# Editing a minibinder against a Terrabacteria group ester cyclase

Target ester cyclase sequence: MATDYAAIFQRAIDEAFSRGDLKAVDTYFMPNFIEHEPGPGQGKGREGVKIIITAIRTAFPDLRVTVRDSGVSGDKLWARVEFSGTNTGEMMGKPPTGKRATFEALDCVRFEGDKLAEHWGAIDMFGLLIQLGHIPAPAPPVPIQ

Starting binder: SAEEIYEKIMKKVDEFQEKKESGNPISYSEFFDVLDLLTELSEEGNTELFNEAYKALRKFFIGFI

This is the structural model for those sequences.
């Protein structure tokens, strides 16, 4: 009887991100969706989600998004999500690198009814940029003997 | 010098913090300009300053759903 947030989140990820069906954003997201960690160039609201999906799928046309783990607490779902693909398209104005990347996000989503209403999250963007060769990896700290 | 590049990066960090507090997005141009500085810093060989600049910058670039 309780709303299955994990199933809804899984369907939203599969349809909108992995398959690129932007109508799924209208199906699963509240019109006034709130993003607390907007990406560069992301617009506001539910339309901003479509912009980010389009940008990611342009950069990674073979994008696959996998929910690796999730848990529910109150009206919130917490998830560990993995993105993978090959950078064969333009990303943020840069030409494709041809390199494969795998990177994770940690997401928290508040639901209103059966729709995604609000998101907090973090993605390892610098890890992605390192894999694509856009920046060097940080050196490990020198050990203290 | 590594110190001069580091100071340029930290000035950008201050600007990004102001943008975050005002709700203004960081543009792709600003993003890649600061990455160029980070790469220049890495070439100077000062691991400590590079790691500090890297740490300070990465918090502004966490924004996918």

However plausible they look, all structures and binding effects here are computed, not measured.

## The helical face against target Phe126

Trial 1 is Tyr28Leu/Tyr54Asn/Arg58Glu, and basically it pushes predicted binding downward. In the parent sequence (the best design so far), binder Tyr28 hydrogen-bonds to the backbone of target Pro40, while binder Tyr54 and Arg58 lean on target Phe126. The variant has no reliable pose, so lost packing is only a likely explanation.

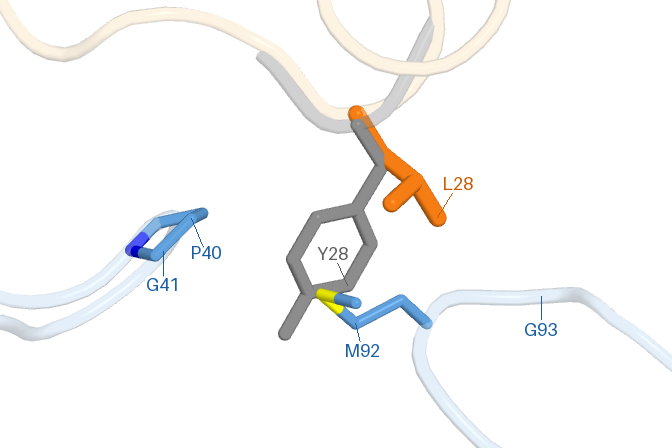
Tyr28Leu overlaid on the parent's pose near target Pro40 and Met92, with the old side chain gray, the new one orange and target residues blue. The close-ups each come from a single predicted structure, whose polar contacts are dashed; the text counts only contacts that most of the models share.

Trial 2, Thr39Tyr/Tyr54Leu, should lower affinity in silico. Binder Thr39 only grazes the target, but Tyr54 covers target Phe126, Ile130, Ile135 and Pro138. Leucine may be too small for that patch, or the new tyrosine too bulky for its spot. No dependable pose emerges to settle it.

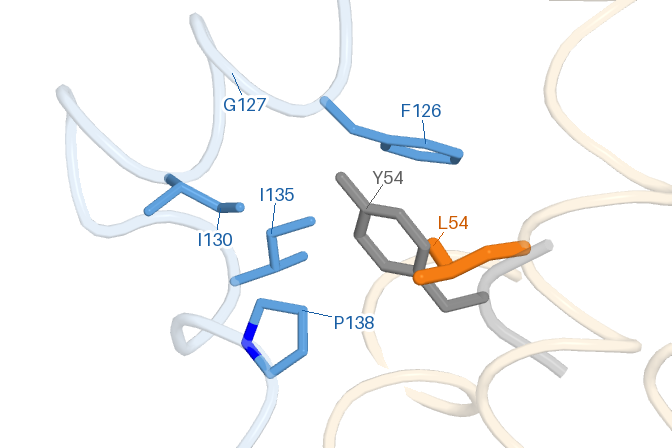
Tyr54Leu beside target Phe126, Ile130, Ile135 and Pro138.

In trial 3, the Phe31Ser/Tyr54Met variant is predicted to perform on par with the parent sequence, which stays. Binder position 31 gives up target Met92 and Leu129, while Met54 keeps the tyrosine's partners except target Ile130. Binder Phe61 gains contacts with target Met125 and Leu129, which may compensate.

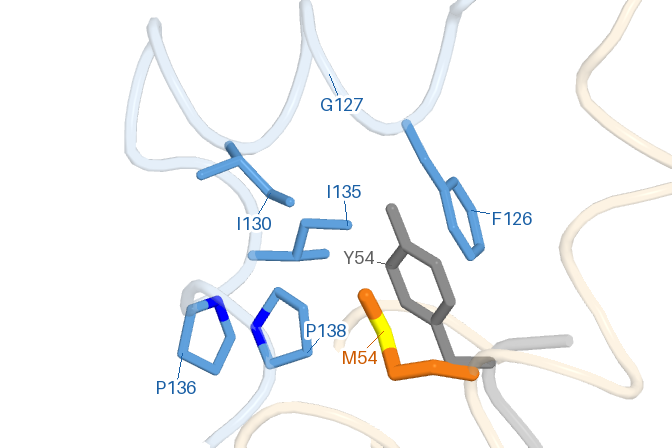
Tyr54Met with target Phe126, Ile130, Ile135 and Pro138.

Trial 4's Leu57Lys/Ile62Phe variant is modelled to bind the target worse. Binder Leu57 originally rests on target Phe126, and Ile62 on target Ala122. Burying a charge at a greasy contact could be costly, but the variant cannot be placed with confidence and neither edit is tested alone.

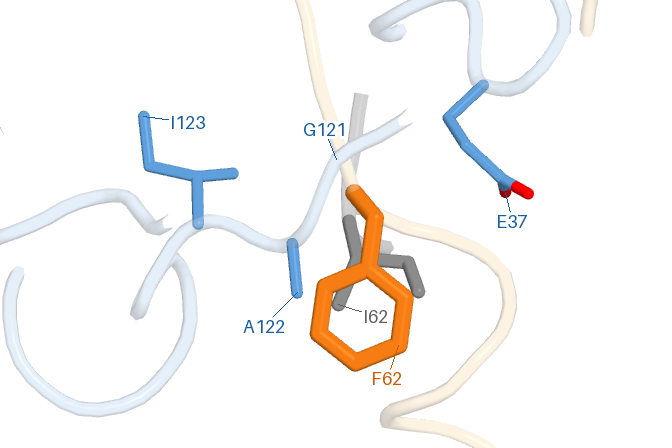
Ile62Phe near target Glu37, Ala122 and Ile123.

In trial 5, the Leu38Met form is expected to grip the target less tightly. Binder Leu38 only brushes target Phe126 and the variant's pose is uncertain, so the contacts don't explain the drop.

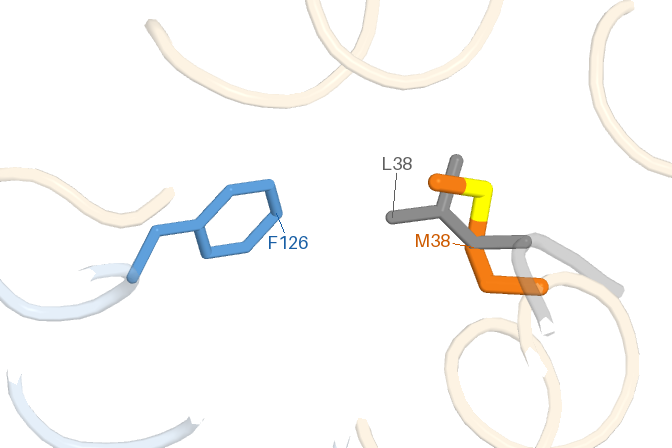
Leu38Met next to target Phe126.

## The target loops around Pro136, Met92 and Glu37

Trial 6 gives the Phe50Tyr variant, which is predicted to bind more strongly and becomes the parent sequence. Binder Phe50 lies against target Pro136 and Pro138. Tyrosine keeps the ring on Pro136 and adds a hydrogen bond to its backbone, while binder Asn51 picks up target Pro138. The added hydroxyl probably helps by satisfying an exposed loop carbonyl.

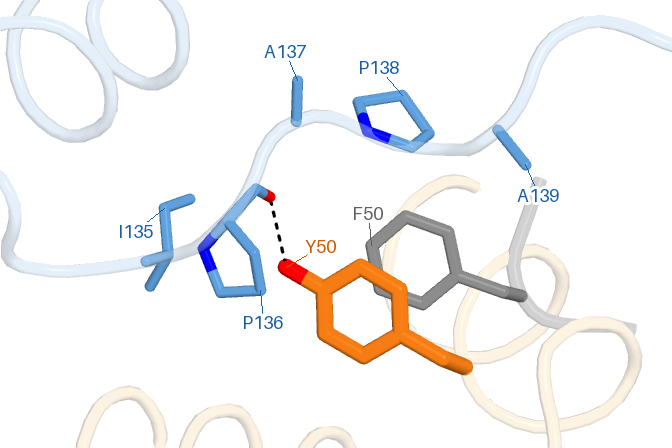
Phe50Tyr along the target loop from Ile135 to Ala139.

Trial 7, Phe32Trp/Ile62Arg, pushes computed binding sharply upward, and both edits carry forward. Binder Phe32 touches only target Met92. Tryptophan also reaches target Met91, Lys94, Leu129 and His134, and hydrogen-bonds to the Met92 backbone, which a phenyl ring has no donor to do.

Binder Arg62 keeps the backbone hydrogen bond to target Ile123 and turns simple packing against target Glu37 into a salt bridge. Binder Lys20 also pairs with Glu37, although binder Asp36 loses its bridge to target Lys94. Either edit could supply most of the gain.

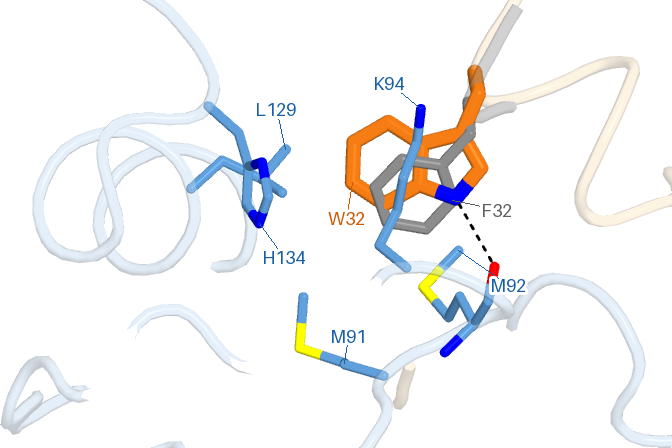
Phe32Trp among target Met91, Met92, Lys94, Leu129 and His134.

In silico, trial 8's Arg58Lys should not alter affinity, and arginine stays. Both side chains lie against target Phe126, suggesting that either long aliphatic stem will do.

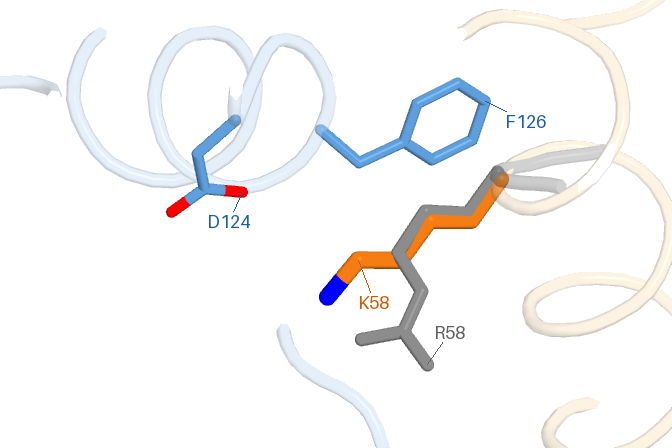
Arg58Lys beside target Asp124 and Phe126.

## The binder's tail and the patch around target Pro40

In trial 9, the Phe31Ile/Ile65Met variant is computed to perform better than the parent sequence and replaces it. Binder Phe31 contacts target Pro40, Met92, Met125 and Leu129, whereas Ile31 hardly reaches the target. Binder position 65 trades target Met91 for Pro40 while holding Met92 and Met125, and binder Phe64 gains target Ala55 and Phe60. Removing the ring may give the tail room to settle, though the edits aren't separated.

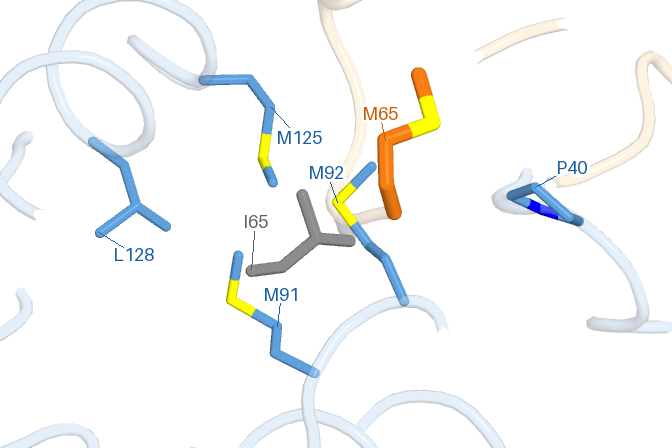
Ile65Met among target Pro40, Met91, Met92 and Met125.

Trial 10's Tyr54Leu/Phe61Leu variant is predicted to bind worse. Binder Leu61 retains target Met125 and Phe126, but Leu54 falls short of target Ile130, and binder Asn51 loses its hydrogen bond to target Ala139. As in trial 2, leucine may cover this patch poorly, though again it comes with another edit.

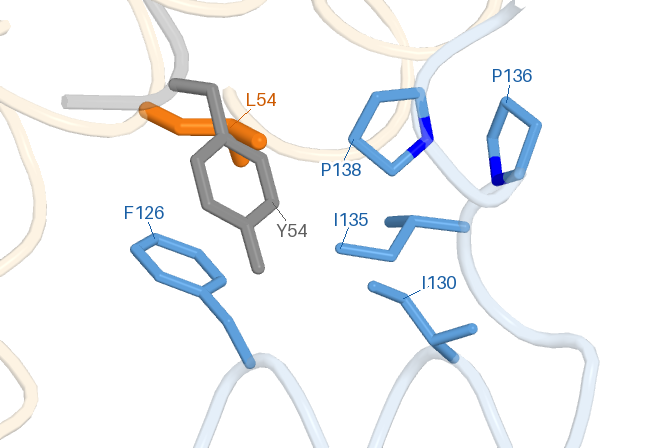
Tyr54Leu facing target Phe126, Ile130 and Pro138.

In trial 11, the Pro25Glu/Ile26Met/Thr39Val form is modelled to grip more tightly, and all three edits are kept. Binder Pro25 has no lasting contact, whereas Glu25 sits on target Pro40 and hydrogen-bonds to the backbone of target Gly41. Binder position 26 remains peripheral. Val39 swaps threonine's hydroxyl for a methyl and settles against target Ile135, a sensible hydrophobic match. Either new contact could account for the gain.

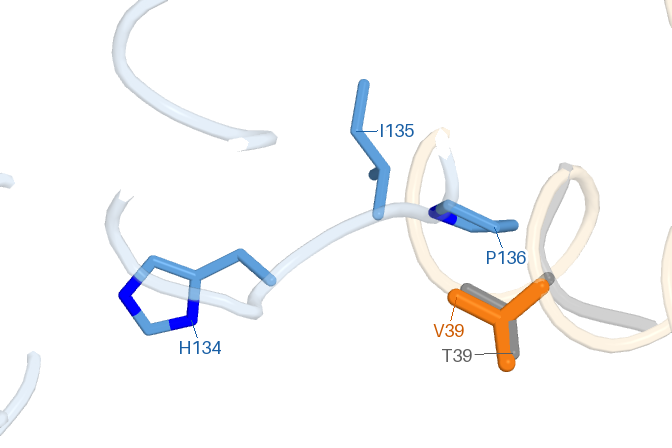
Thr39Val beside target His134, Ile135 and Pro136.

Trial 12 gives the Phe61Leu/Met65Phe variant, which is expected to bind less strongly. Binder Leu61 keeps target Phe126 but lets go of Met125. Binder position 65 leaves target Pro40, Met92 and Met125 for Ala55, Ile56 and Met91, where its rigid ring may compete with binder Phe64, which loses target Ala55.

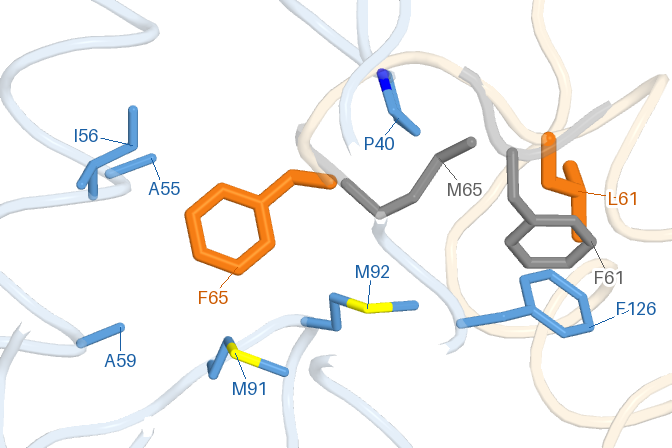
Met65Phe and Phe61Leu with target Pro40, Ala55, Ile56, Met91, Met92 and Phe126.

## The third helix and tail along target Asp124 to Ala139

Trial 13 is Tyr50Ile, which basically pushes predicted binding downward. Binder Tyr50 hydrogen-bonds to target Pro136 and lies against both it and Pro138, while isoleucine makes no stable contact. This single edit supports the idea that the site needs tyrosine's reach and hydroxyl.

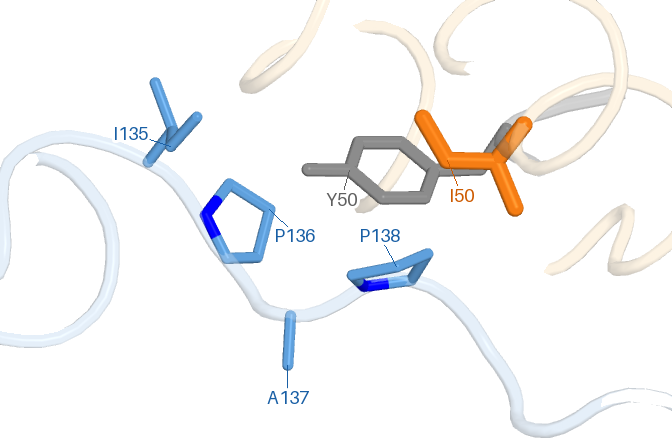
Tyr50Ile near target Pro136 and Pro138.

Trial 14, Glu25Asp/Tyr50Thr/Phe64Met, should lower affinity in silico. Binder Asp25 preserves glutamate's contacts, but Thr50 loses hold of the target's Pro136 loop. Binder Met64 keeps target Ile56 while exchanging Ala55, Phe60 and Met91 for Ile52, Phe83 and Ile123. Given trial 13, losing the tyrosine may be explanation enough.

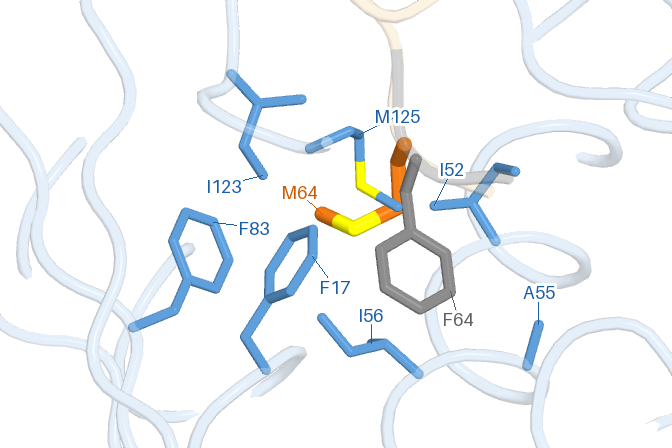
Phe64Met among target Ile52, Ala55, Ile56, Phe83 and Ile123.

In trial 15, the Thr47Asp/Asn51Lys variant performs on par with the parent sequence in the predictions and is not kept. Binder Asp47 makes firmer contact with target Ala139, while Lys51 gives up asparagine's hydrogen bond to that residue and only skims the loop. The changes may cancel, or both may matter little.

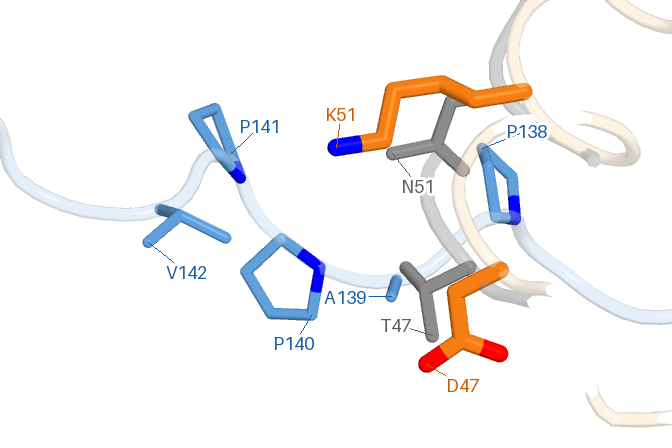
Asn51Lys and Thr47Asp along target Pro138 to Val142.

Trial 16's Tyr54Arg/Arg58Ile/Arg62Phe variant is computed to bind worse. Binder position 58 loses its salt bridge to target Asp124 and its contact with Phe126. Binder Phe62 keeps the backbone hydrogen bond but cannot pair with the charge on target Glu37. Meanwhile, binder Arg54 misses target Ile130 and brings charge to a hydrophobic patch. Any of these could contribute.

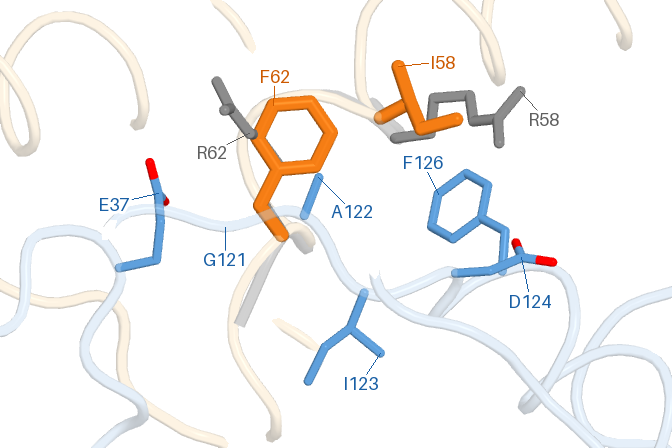
Arg62Phe and Arg58Ile with target Glu37, Ile123, Asp124 and Phe126.

In trial 17, the Asn51Glu form is predicted to grip about as tightly, so asparagine stays. Glutamate loses the hydrogen bond to target Ala139 and most contact with target Pro138, which suggests that these edge interactions contribute little.

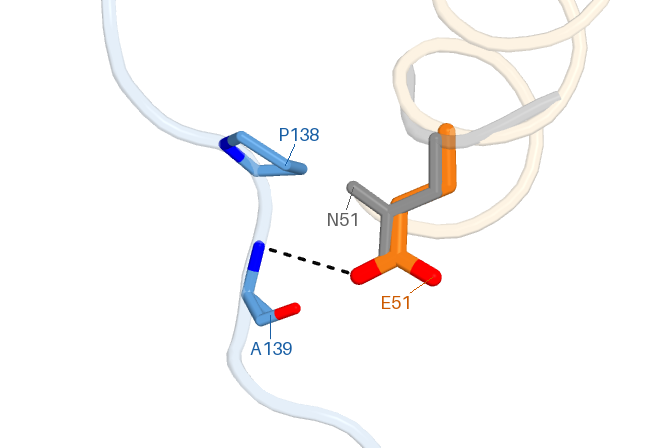
Asn51Glu beside target Pro138 and Ala139.

## The interface as a whole

The best design comes from trial 11. It carries Pro25Glu/Ile26Met/Phe31Ile/Phe32Trp/Thr39Val/Phe50Tyr/Ile62Arg/Ile65Met and is predicted to bind far better than the start, with a confidently modelled interface.

Final binder: SAEEIYEKIMKKVDEFQEKKESGNEMSYSEIWDVLDLLVELSEEGNTELYNEAYKALRKFFRGFM

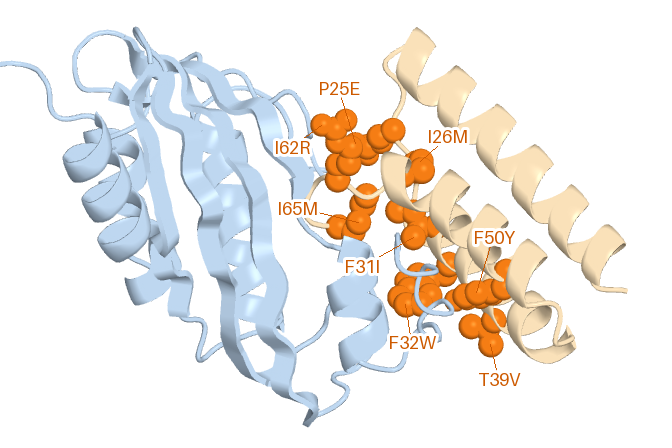
The final complex, with the target pale blue, the binder pale orange and side chains that differ from the start as orange spheres.

The predictions favor a hydrophobic core of binder Leu35, Leu38, Tyr54, Leu57 and Phe61 around target Phe126, extended by Val39 and by Phe64 and Met65 in the tail. Around it, they favor side chains that both pack and hydrogen-bond to the target's loop backbones: Tyr50 most clearly, with Trp32 and Glu25 supported only in combination with other edits. Long basic residues suit binder positions 58 and 62, near target Asp124 and Glu37, while position 51 tolerates either charge.

They disfavor short branched residues at binder position 50 and methionine at 38. With less certainty, since these edits come in groups, they also argue against leucine at 54 or 61, charge at 54 or 57, and phenylalanine at 62 or 65.